# Interface changes in a minibinder against holo-[acyl-carrier-protein] synthase

Target, holo-[acyl-carrier-protein] synthase from Eisenbacteria bacterium: MAIRGIGVDVVKVDRLVDSLERFGKRLENRLFTEAELDYCRRHMNPIPHLAARFAAKEAAFKAIGTGLSAGVGWKQAEVIQPGGQQPRLEFHGAALERFRALGGQHTHVSITHDGGLAIACVVIES

Starting minibinder, 74 residues: MTLREQALAAAKARAKAEAERRVAEAEGEGDEEGVKEAREDLEIFNFLIEWALARTPESKYESTVENVWKVVFQ

The predicted pose of the binder on its target:
């Protein structure tokens, strides 16, 4: 087993907040799956959780080496967190194709938010 | 100007022209909601493209602009 990719990203929560409050569902539906939105809306304040997922998606795209190039879109990296357990990250579409092309078998994601920042790290193993 | 600044300016100019075209079309149809949506989509594009290109190597700018374009306008 080998590390096939690593990505880290930092999001200033306030930058995302302003846009999400202004554009609402029109922006949310472009960035997040319904499952991600449903999970985040269970919280009293969903914004830090949405920012954390945004950071995780960006970290994932760095880990597969594409960024948002080559047909990759934000919904193609999905954060899944059943029952408040450790988050998992799944790739879909073009991002999944790139993950497989790297020899990826497993993903790991870690997320934190504090001091107005959301930080995520994604590791891809074979 | 940096290559990123040049790419941003070009992408935003193209998006502005597209939004203006959509506004004119919606106005011609009396579609007030369509006018609002076209203007919001431009602002959404401008937000997302700055975010995307800040995380993109120069060799991938063109592909990334096309992907963000598809996310917002398609």
């Amino acid at each position: 087993m080998a590390i096939r990719g690593i990505g880290v990203d930092v999001v200033k929560v306030d930058r995302l907040v302003d846009s999400l409050e202004r554009f609402g569902k029109r922006l949310e539906n472009r960035l997040f799956t319904e499952a991600e939105l449903d999970y985040c809306r269970r919280h009293m304040n969903p914004i830090p959780h949405l920012a954390a997922r945004f950071a995780a998606k960006e970290a994932a795209f760095k880990a597969i080496g594409t960024g948002l190039s080559a047909g990759v879109g934000w919904k193609q990296a999905e954060v899944i967190q059943p029952g408040g357990q450790q988050p998992r990250l799944e790739f879909h579409g073009a991002a999944l194709e790139r993950f497989r092309a790297l020899g990826g078998q497993h993903t790991h994601v870690s997320i934190t938010h504090d001091g107005g920042l959301a930080i995520a790290c994604v590791v891809i193993e074979s | 100007m940096t290559l990123r600044e040049q790419a941003l300016a070009a992408a935003k100019a193209r998006a502005k022209a597209e939004a203006e075209r959509r506004v004119a079309e919606a106005e011609g149809e009396g579609d007030e909601e369509g006018v609002k949506e076209a203007r919001e989509d431009l602002e959404i594009f401008n937000f997302l493209i700055e975010w995307a290109l800040a995380r993109t190597p120069e060799s991938k700018y063109e592909s990334t602009v096309e992907n963000v374009w598809k996310v917002v306008f398609q």

The binder meets the target through its second and third helices. Helix 2 runs from a basic patch (target Arg22, Arg26 and Arg30), across a hydrophobic surface (including target Leu16, Phe23, Leu27 and Trp74), to target Asp9 and Glu58. Helix 3 follows the target loop from Gly65 to Gly73, whose backbone offers hydrogen bonds.

All structures and shifts in binding described here are computed predictions, unconfirmed by measurement. Each variant is made from, and compared with, the template, meaning the best design so far. Residues belong to the binder unless assigned to the target.

## Glu40→Lys, Phe47→Ala and Val72→Leu

In the starting template, Glu40 forms a salt bridge with target Arg26, Phe47 rests on target Leu16 and Ser19, and the Val72 backbone hydrogen-bonds to target Arg30. The changes appear to impair predicted binding severely.

Lys40 touches target Arg26 without pairing, Ala47 meets target Phe23 instead, and Leu72 loses the hydrogen bond. Repulsion between lysine and arginine plausibly contributes.

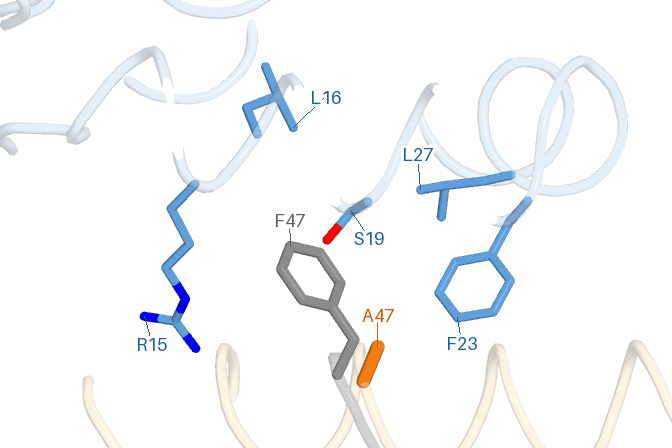
Phe47→Ala near target Leu16, Ser19 and Phe23, with the old side chain gray, the new one orange and target residues blue. In every panel, a dashed line is a polar contact in that particular model; the discussion ignores those that don't recur across predictions.

## Glu43→Lys, Phe47→Thr, Leu48→Gln and Val72→Glu

Glu43 pairs with target Arg22, Phe47 covers target Leu16, Leu48 lies against target Leu27, Leu31 and Trp74, and Val72 bonds to target Arg30. Benchmarked against the template, this variant ranks about equally for predicted binding and is not adopted.

Lys43 faces a like charge, Thr47 makes little contact, and Gln48 retains only target Trp74. New packing may compensate: Glu72 reaches target Trp74, Ile44 target Arg30, and Trp51 target Leu16 and Ser19.

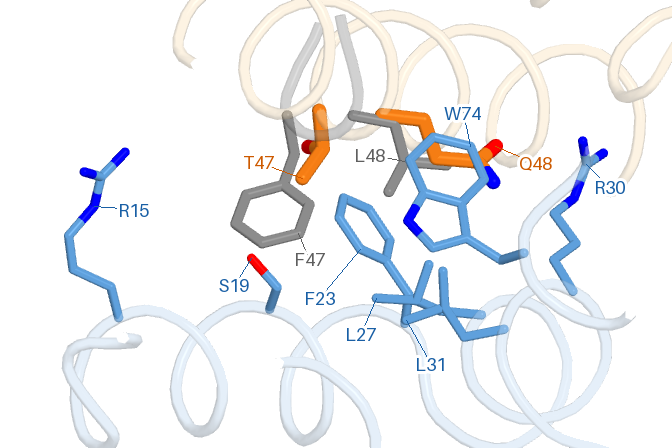
Leu48→Gln and Phe47→Thr beside target Phe23, Leu27, Leu31 and Trp74.

## Glu40→Lys, Glu43→Met, Leu48→Val and Ala52→Lys

The glutamates pair with target Arg26 and Arg22, Leu48 sits on the hydrophobic surface, and Ala52 grazes target Leu68. Under these changes, predicted binding is much worse.

No reliable bound arrangement emerges. Exchanging acids for added positive charge probably suits this arginine-rich site poorly.

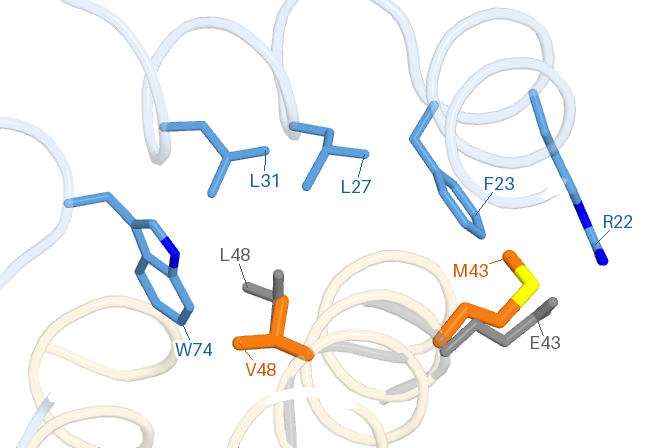
Leu48→Val and Glu43→Met, overlaid on the template's pose near target Arg22, Phe23 and Trp74.

## Glu37→Ala, Leu48→Phe and Asn67→Gln

Glu37 pairs with target Arg26, Leu48 touches target Leu27, Leu31 and Trp74, and Asn67 bonds to the backbone of target Leu68, Ser69, Gly71 and Val72. The changes are predicted to make a much looser binder.

Ala37 loses the salt bridge, while Phe48 keeps leucine's partners. Gln67 bonds only to target Val72, and Lys60, Ser63 and Thr64 lose loop packing, suggesting that the larger side chains displace helix 3.

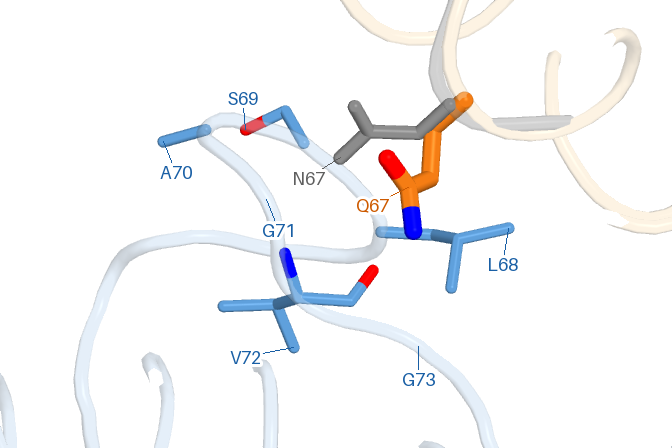
Asn67→Gln against the target loop from Leu68 to Gly73.

## Glu43→Asp, Lys60→Tyr and Ser63→Pro

Glu43 contacts target Arg22 and Phe23, while Lys60 and Ser63 bond to the backbone of target Gly65 and Ala70, respectively. Under these changes, the interface is expected to become far weaker.

Asp43 preserves its contacts, but Tyr60 and Pro63 merely touch target Ser69, and Val68 leaves target Trp74. Lost loop anchoring may matter, and proline, lacking an amide hydrogen, could distort helix 3.

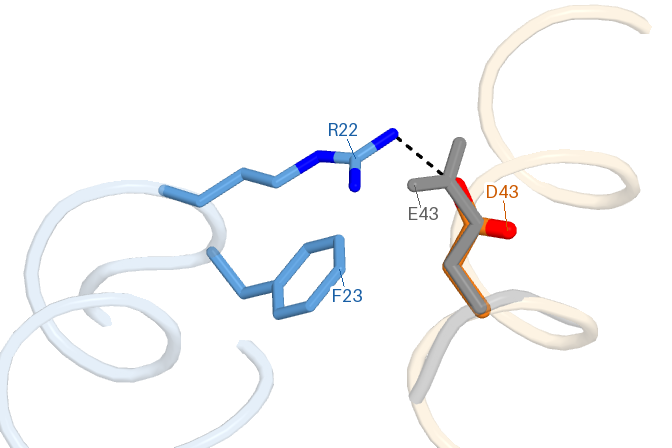
Glu43→Asp beside target Arg22 and Phe23.

## Glu43→Tyr, Ala52→Phe, Thr64→Lys and Val72→Asp

Glu43 and Val72 engage target Arg22 and Arg30, respectively, and Thr64 rests on target Leu68, which Ala52 just reaches. The changes appear to impair computed binding greatly.

The binder cannot be placed with confidence. Crowding around target Leu68 by the larger Phe52 and Lys64 is one possible cause.

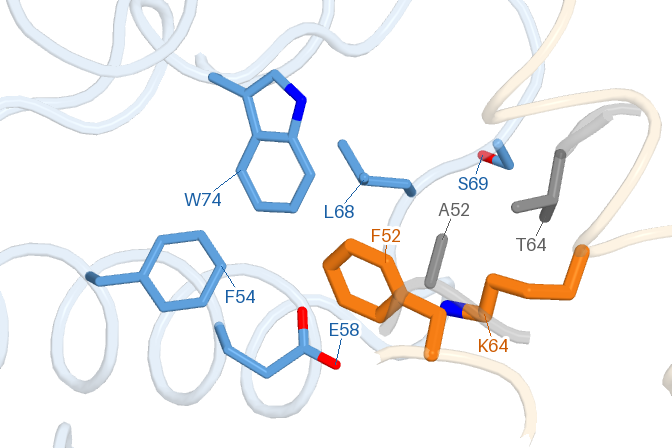
Ala52→Phe and Thr64→Lys near target Phe54, Leu68 and Trp74.

## Glu37→Gln, Glu40→Lys, Asp41→Tyr and Glu43→Phe

Together, the original acids form salt bridges with target Arg22, Arg26 and Arg30. Against the template, the variant ranks far lower for predicted binding.

Its contacts are uncertain. Removing the whole acidic cluster and adding a lysine probably ends the charge complementarity with these arginines.

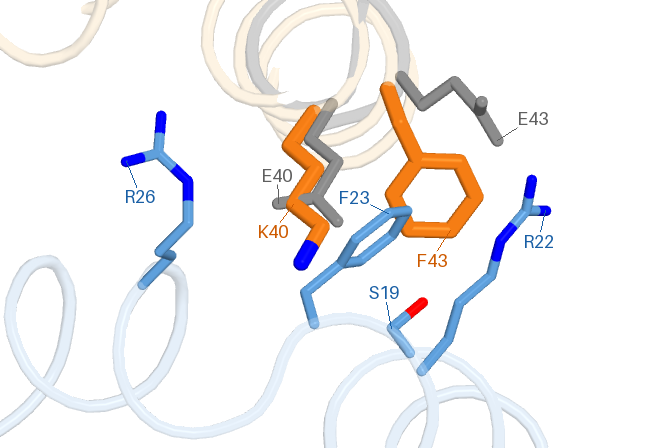
Glu40→Lys and Glu43→Phe, overlaid on the template's pose near target Arg22, Phe23 and Arg26.

## Glu40→Gln, Arg55→Lys and Val68→Lys

Glu40 pairs with target Arg26, and Val68 lies against target Trp74. Arg55 forms a salt bridge with target Asp9 and bonds to the target Val10 backbone. With these changes, modelled binding is much worse.

The model gives no dependable pose. Lys55 may fail to reproduce arginine's hydrogen bonding, and Lys68 would bring charge into a nonpolar contact.

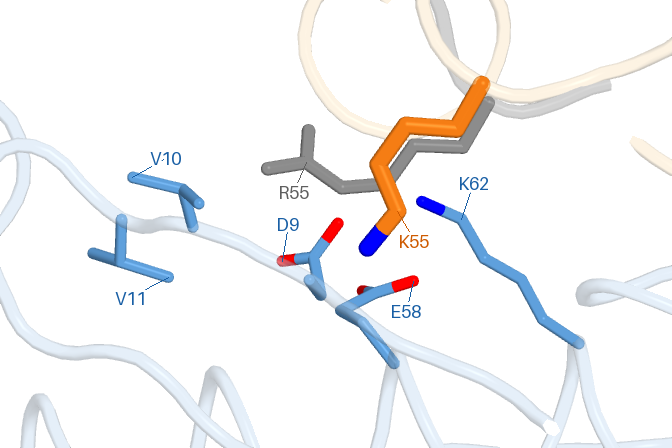
Arg55→Lys, overlaid on the template's pose near target Asp9, Val10 and Glu58.

## Glu40→Asp, Arg55→Tyr and Asn67→Asp

Glu40 engages target Arg26, Arg55 target Asp9 and Val10, and Asn67 the target loop backbone. The changes likely make a looser binder, according to the prediction.

Asp40 shifts to target Phe23, and Asp67 still bonds to the loop. Tyr55 hydrogen-bonds to target Asp9 but loses the salt bridge and backbone bond, a plausible cost of a neutral ring.

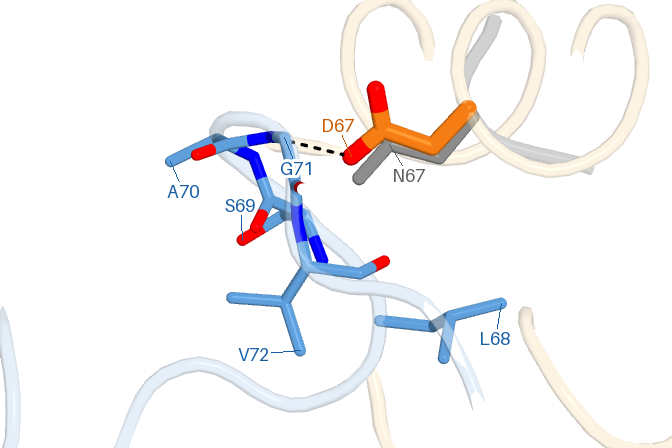
Asn67→Asp beside target Ser69, Ala70, Gly71 and Val72.

## Glu43→Asn, Phe47→Tyr, Arg55→Leu and Val72→Ile

The original residues contact target Arg22, Leu16, Asp9 and Arg30, respectively. Under these changes, the interface is predicted to become much weaker.

Of these contacts, only that with target Arg30 survives. Leu55 lies against target Glu58, Lys62, Gly67 and Leu68, and Ala52 gains packing nearby, but this seemingly cannot replace arginine's polar bonds.

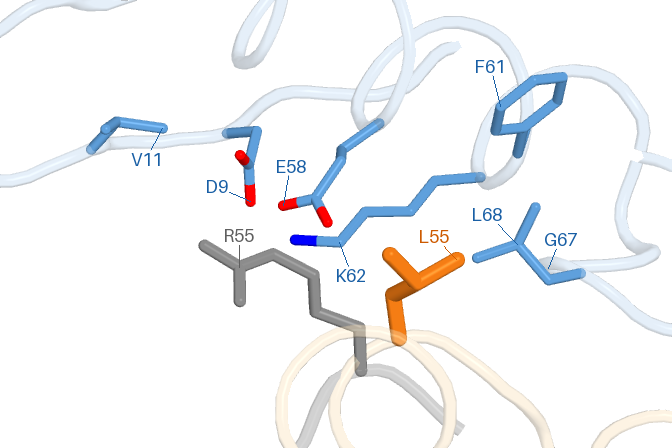
Arg55→Leu among target Asp9, Glu58, Lys62 and Leu68.

## Glu37→Ala, Glu40→Arg and Glu43→Leu

Glu37 and Glu40 pair with target Arg26, and Glu43 with target Arg22. Replacing them appears to impair predicted binding sharply.

No trustworthy complex results. Arg40 is probably repelled by the basic patch, with fewer acids left to offset it.

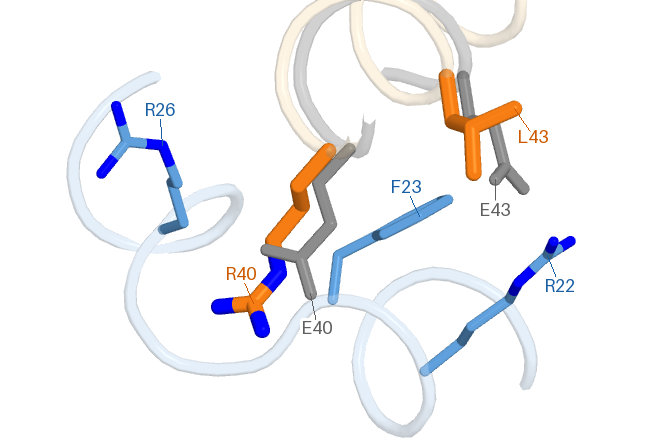
Glu40→Arg and Glu43→Leu facing target Arg22, Phe23 and Arg26.

## Trp51→Gln, Ser63→Asp and Asn67→Ser

Trp51 touches target Val11, Arg15 and Phe54, while Ser63 and Asn67 bond to the target loop backbone. Benchmarked against the template, the variant ranks higher for predicted binding and becomes the new template.

Gln51 keeps only target Phe54, Asp63 touches target Ser69, and Ser67 touches target Leu68, whose backbone gains a hydrogen bond from Thr64. That bond may help, but the otherwise sparser contacts do not explain the gain, and no single change can be credited.

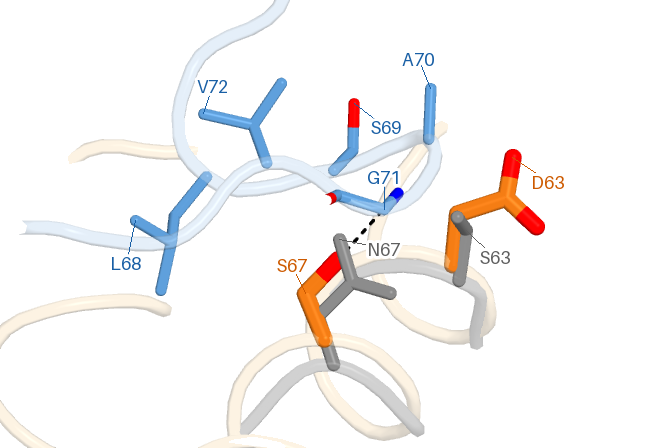
Asn67→Ser and Ser63→Asp along the target loop from Leu68 to Val72.

## Glu25→Ala, Thr56→Asn and Lys60→Arg

Glu25, in helix 1, and Thr56, in a loop, make no lasting target contact, whereas Lys60 bonds to the target Gly65 backbone. Under these changes, predicted binding is worse.

Asn56 gains a bond to the target Leu68 backbone, but Arg60 disengages, and Phe47 and Leu48 lose target Leu16 and Leu31, respectively. The new loop contacts may come at the expense of helix 2 seating.

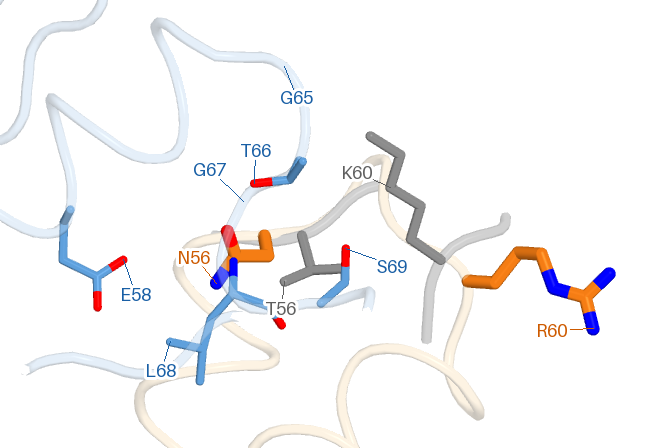
Thr56→Asn and Lys60→Arg near target Gly65, Gly67 and Leu68.

## Glu37→Ala, Glu43→Leu, Ile44→Val and Arg55→Leu

Glu37, Glu43 and Arg55 pair with target Arg26, Arg22 and Asp9, respectively, and Ile44 touches target Phe23, Arg26 and Leu27. The changes are expected to make a far looser binder.

Those salt bridges vanish, the shorter Val44 reaches only target Phe23, and Leu55 again leans toward the target loop. Losses at both ends of the helix 2 interface probably add up.

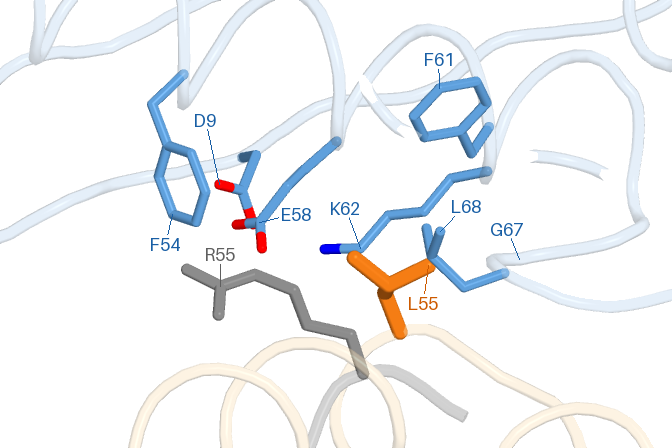
Arg55→Leu near target Asp9, Lys62, Gly67 and Leu68.

## Glu40→Val, Asp41→Glu and Phe47→Tyr

Glu40 pairs with target Arg26, Asp41 bridges target Arg26 and Arg30, and Phe47 covers target Leu16 and Ser19. With these changes, the modelled interface becomes weaker.

Val40 merely touches target Arg26, Glu41 pairs only with target Arg30, and Tyr47 loses target Leu16. The shorter aspartate may fit better between the arginines, and tyrosine's hydroxyl may suit the nonpolar surface poorly.

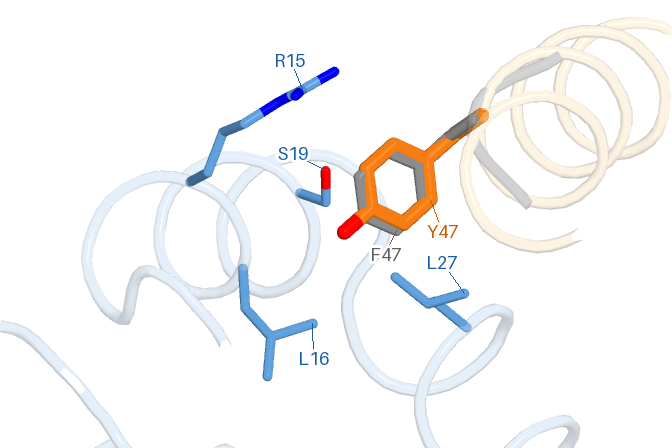
Phe47→Tyr beside target Leu16, Ser19 and Leu27.

## Glu20→Asp, Glu37→Asn, Glu40→Asp and Glu43→Gln

Glu20, in helix 1, has no persistent target partner. Glu37 and Glu40 pair with target Arg26, and Glu43 with target Arg22. The changes appear to improve predicted binding, and all are carried into the template.

Asn37 rests on target Arg26, and Asp40 and Gln43 on target Phe23, all without salt bridges. Those bridges seem dispensable while Asp41 remains and the replacements are polar, although the contacts do not explain the improvement.

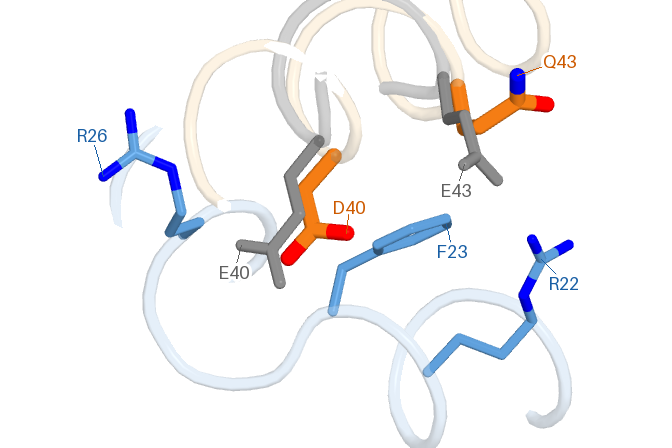
Glu43→Gln and Glu40→Asp near target Arg22, Phe23 and Arg26.

## Asp40→Ile, Phe47→Tyr and Leu48→Val

Asp40 touches target Phe23, Phe47 target Leu16 and Ser19, and Leu48 target Leu27, Leu31 and Trp74. Compared with the template, the variant ranks much lower for computed binding.

Its placement is unresolved. The β-branched Ile40 and Val48, together with the added hydroxyl, may spoil the fit of helix 2.

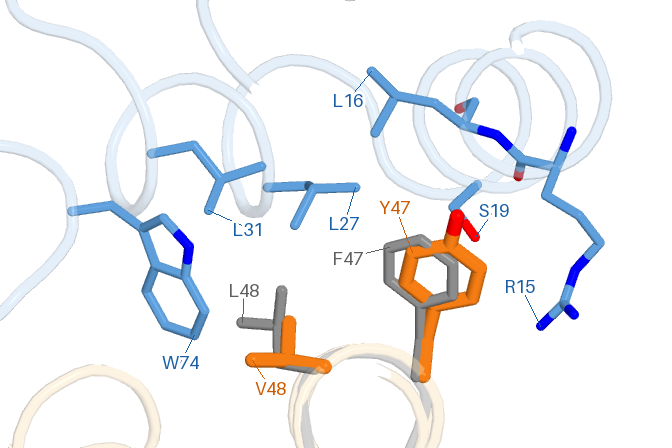
Phe47→Tyr and Leu48→Val, overlaid on the template's pose near target Leu16, Leu27 and Trp74.

## Asp40→Asn, Asp41→Glu and Lys60→Ala

Asp40 meets target Phe23, Asp41 bridges target Arg26 and Arg30, and Lys60 contacts target Gly65 and Ser69. Under these changes, predicted binding is far worse.

New contacts cannot be assigned reliably. Alanine cannot supply lysine's side-chain hydrogen bond, and Glu41 may again misplace the charge between the arginines.

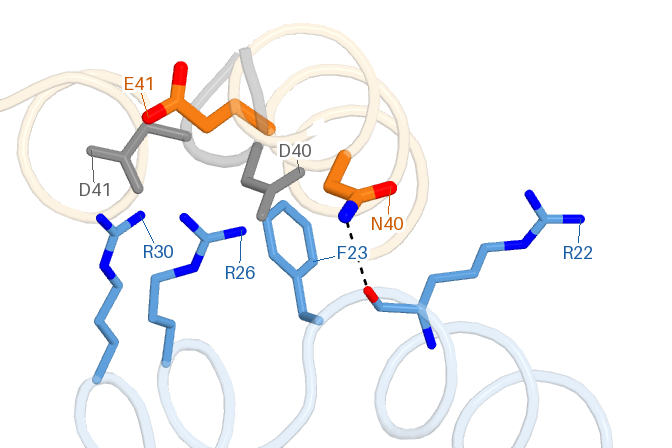
Asp41→Glu and Asp40→Asn near target Phe23, Arg26 and Arg30.

## Phe47→Tyr, Arg55→Lys and Ser67→Gly

In this template, Phe47 covers target Leu16 and Ser19, Arg55 engages target Asp9, Val10 and Glu58, and Ser67 bonds to the backbone of target Leu68 and Gly71. The changes are predicted to make the binder much looser.

Tyr47 again loses target Leu16, and the binder's Gly67 makes no loop bonds. Lys55 still pairs with target Asp9 but loses target Val10 and Glu58, suggesting that charge alone cannot replace arginine's branched head group.

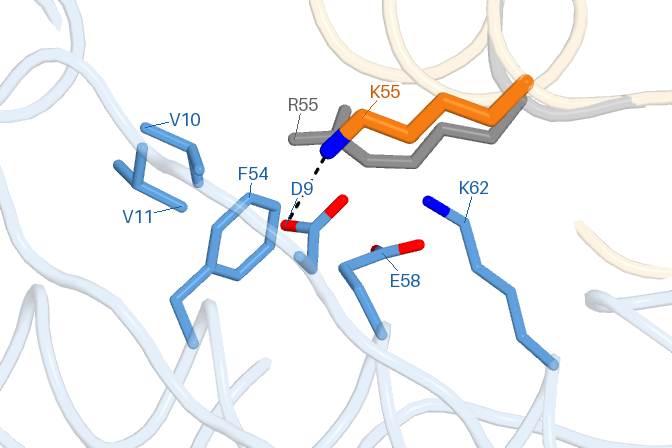
Arg55→Lys among target Asp9, Val10, Glu58 and Lys62.

## The final design and what the target favors

The best design by predicted binding: MTLREQALAAAKARAKAEADRRVAEAEGEGDEEGVKNARDDLQIFNFLIEQALARTPESKYEDTVESVWKVVFQ

It combines Trp51→Gln, Ser63→Asp and Asn67→Ser with Glu20→Asp, Glu37→Asn, Glu40→Asp and Glu43→Gln. It is predicted to bind better than the starting design, through a confidently modelled interface in which Glu50 also pairs with target Arg15.

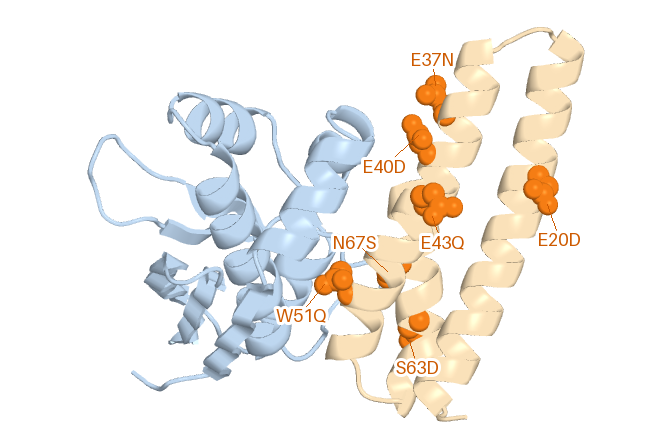
The final complex, with the target pale blue, the binder pale orange and side chains that differ from the start as orange spheres.

Because every variant combines changes, preferences at single positions are inferences. At the basic patch, the predictions favor Asp41 between target Arg26 and Arg30, surrounded by acidic or neutral polar residues at binder positions 37, 40 and 43. Further along helix 2, they favor Arg55, which reaches target Asp9, Glu58 and the Val10 backbone.

Nonpolar Ile44, Phe47, Leu48, Val68 and Val71 cover the hydrophobic surface, although Thr47 and Gln48 are tolerated in one combination and position 51 needs no aromatic ring. Along the target loop, the predictions favor Lys60 for its bond to target Gly65, with small polar residues at binder positions 63 and 67.

They disfavor combinations that put positive charge at binder position 40, tyrosine at 47, bulk at 52 or proline at 63, and those that replace Asp41, Arg55 or Lys60, even with a residue of the same charge.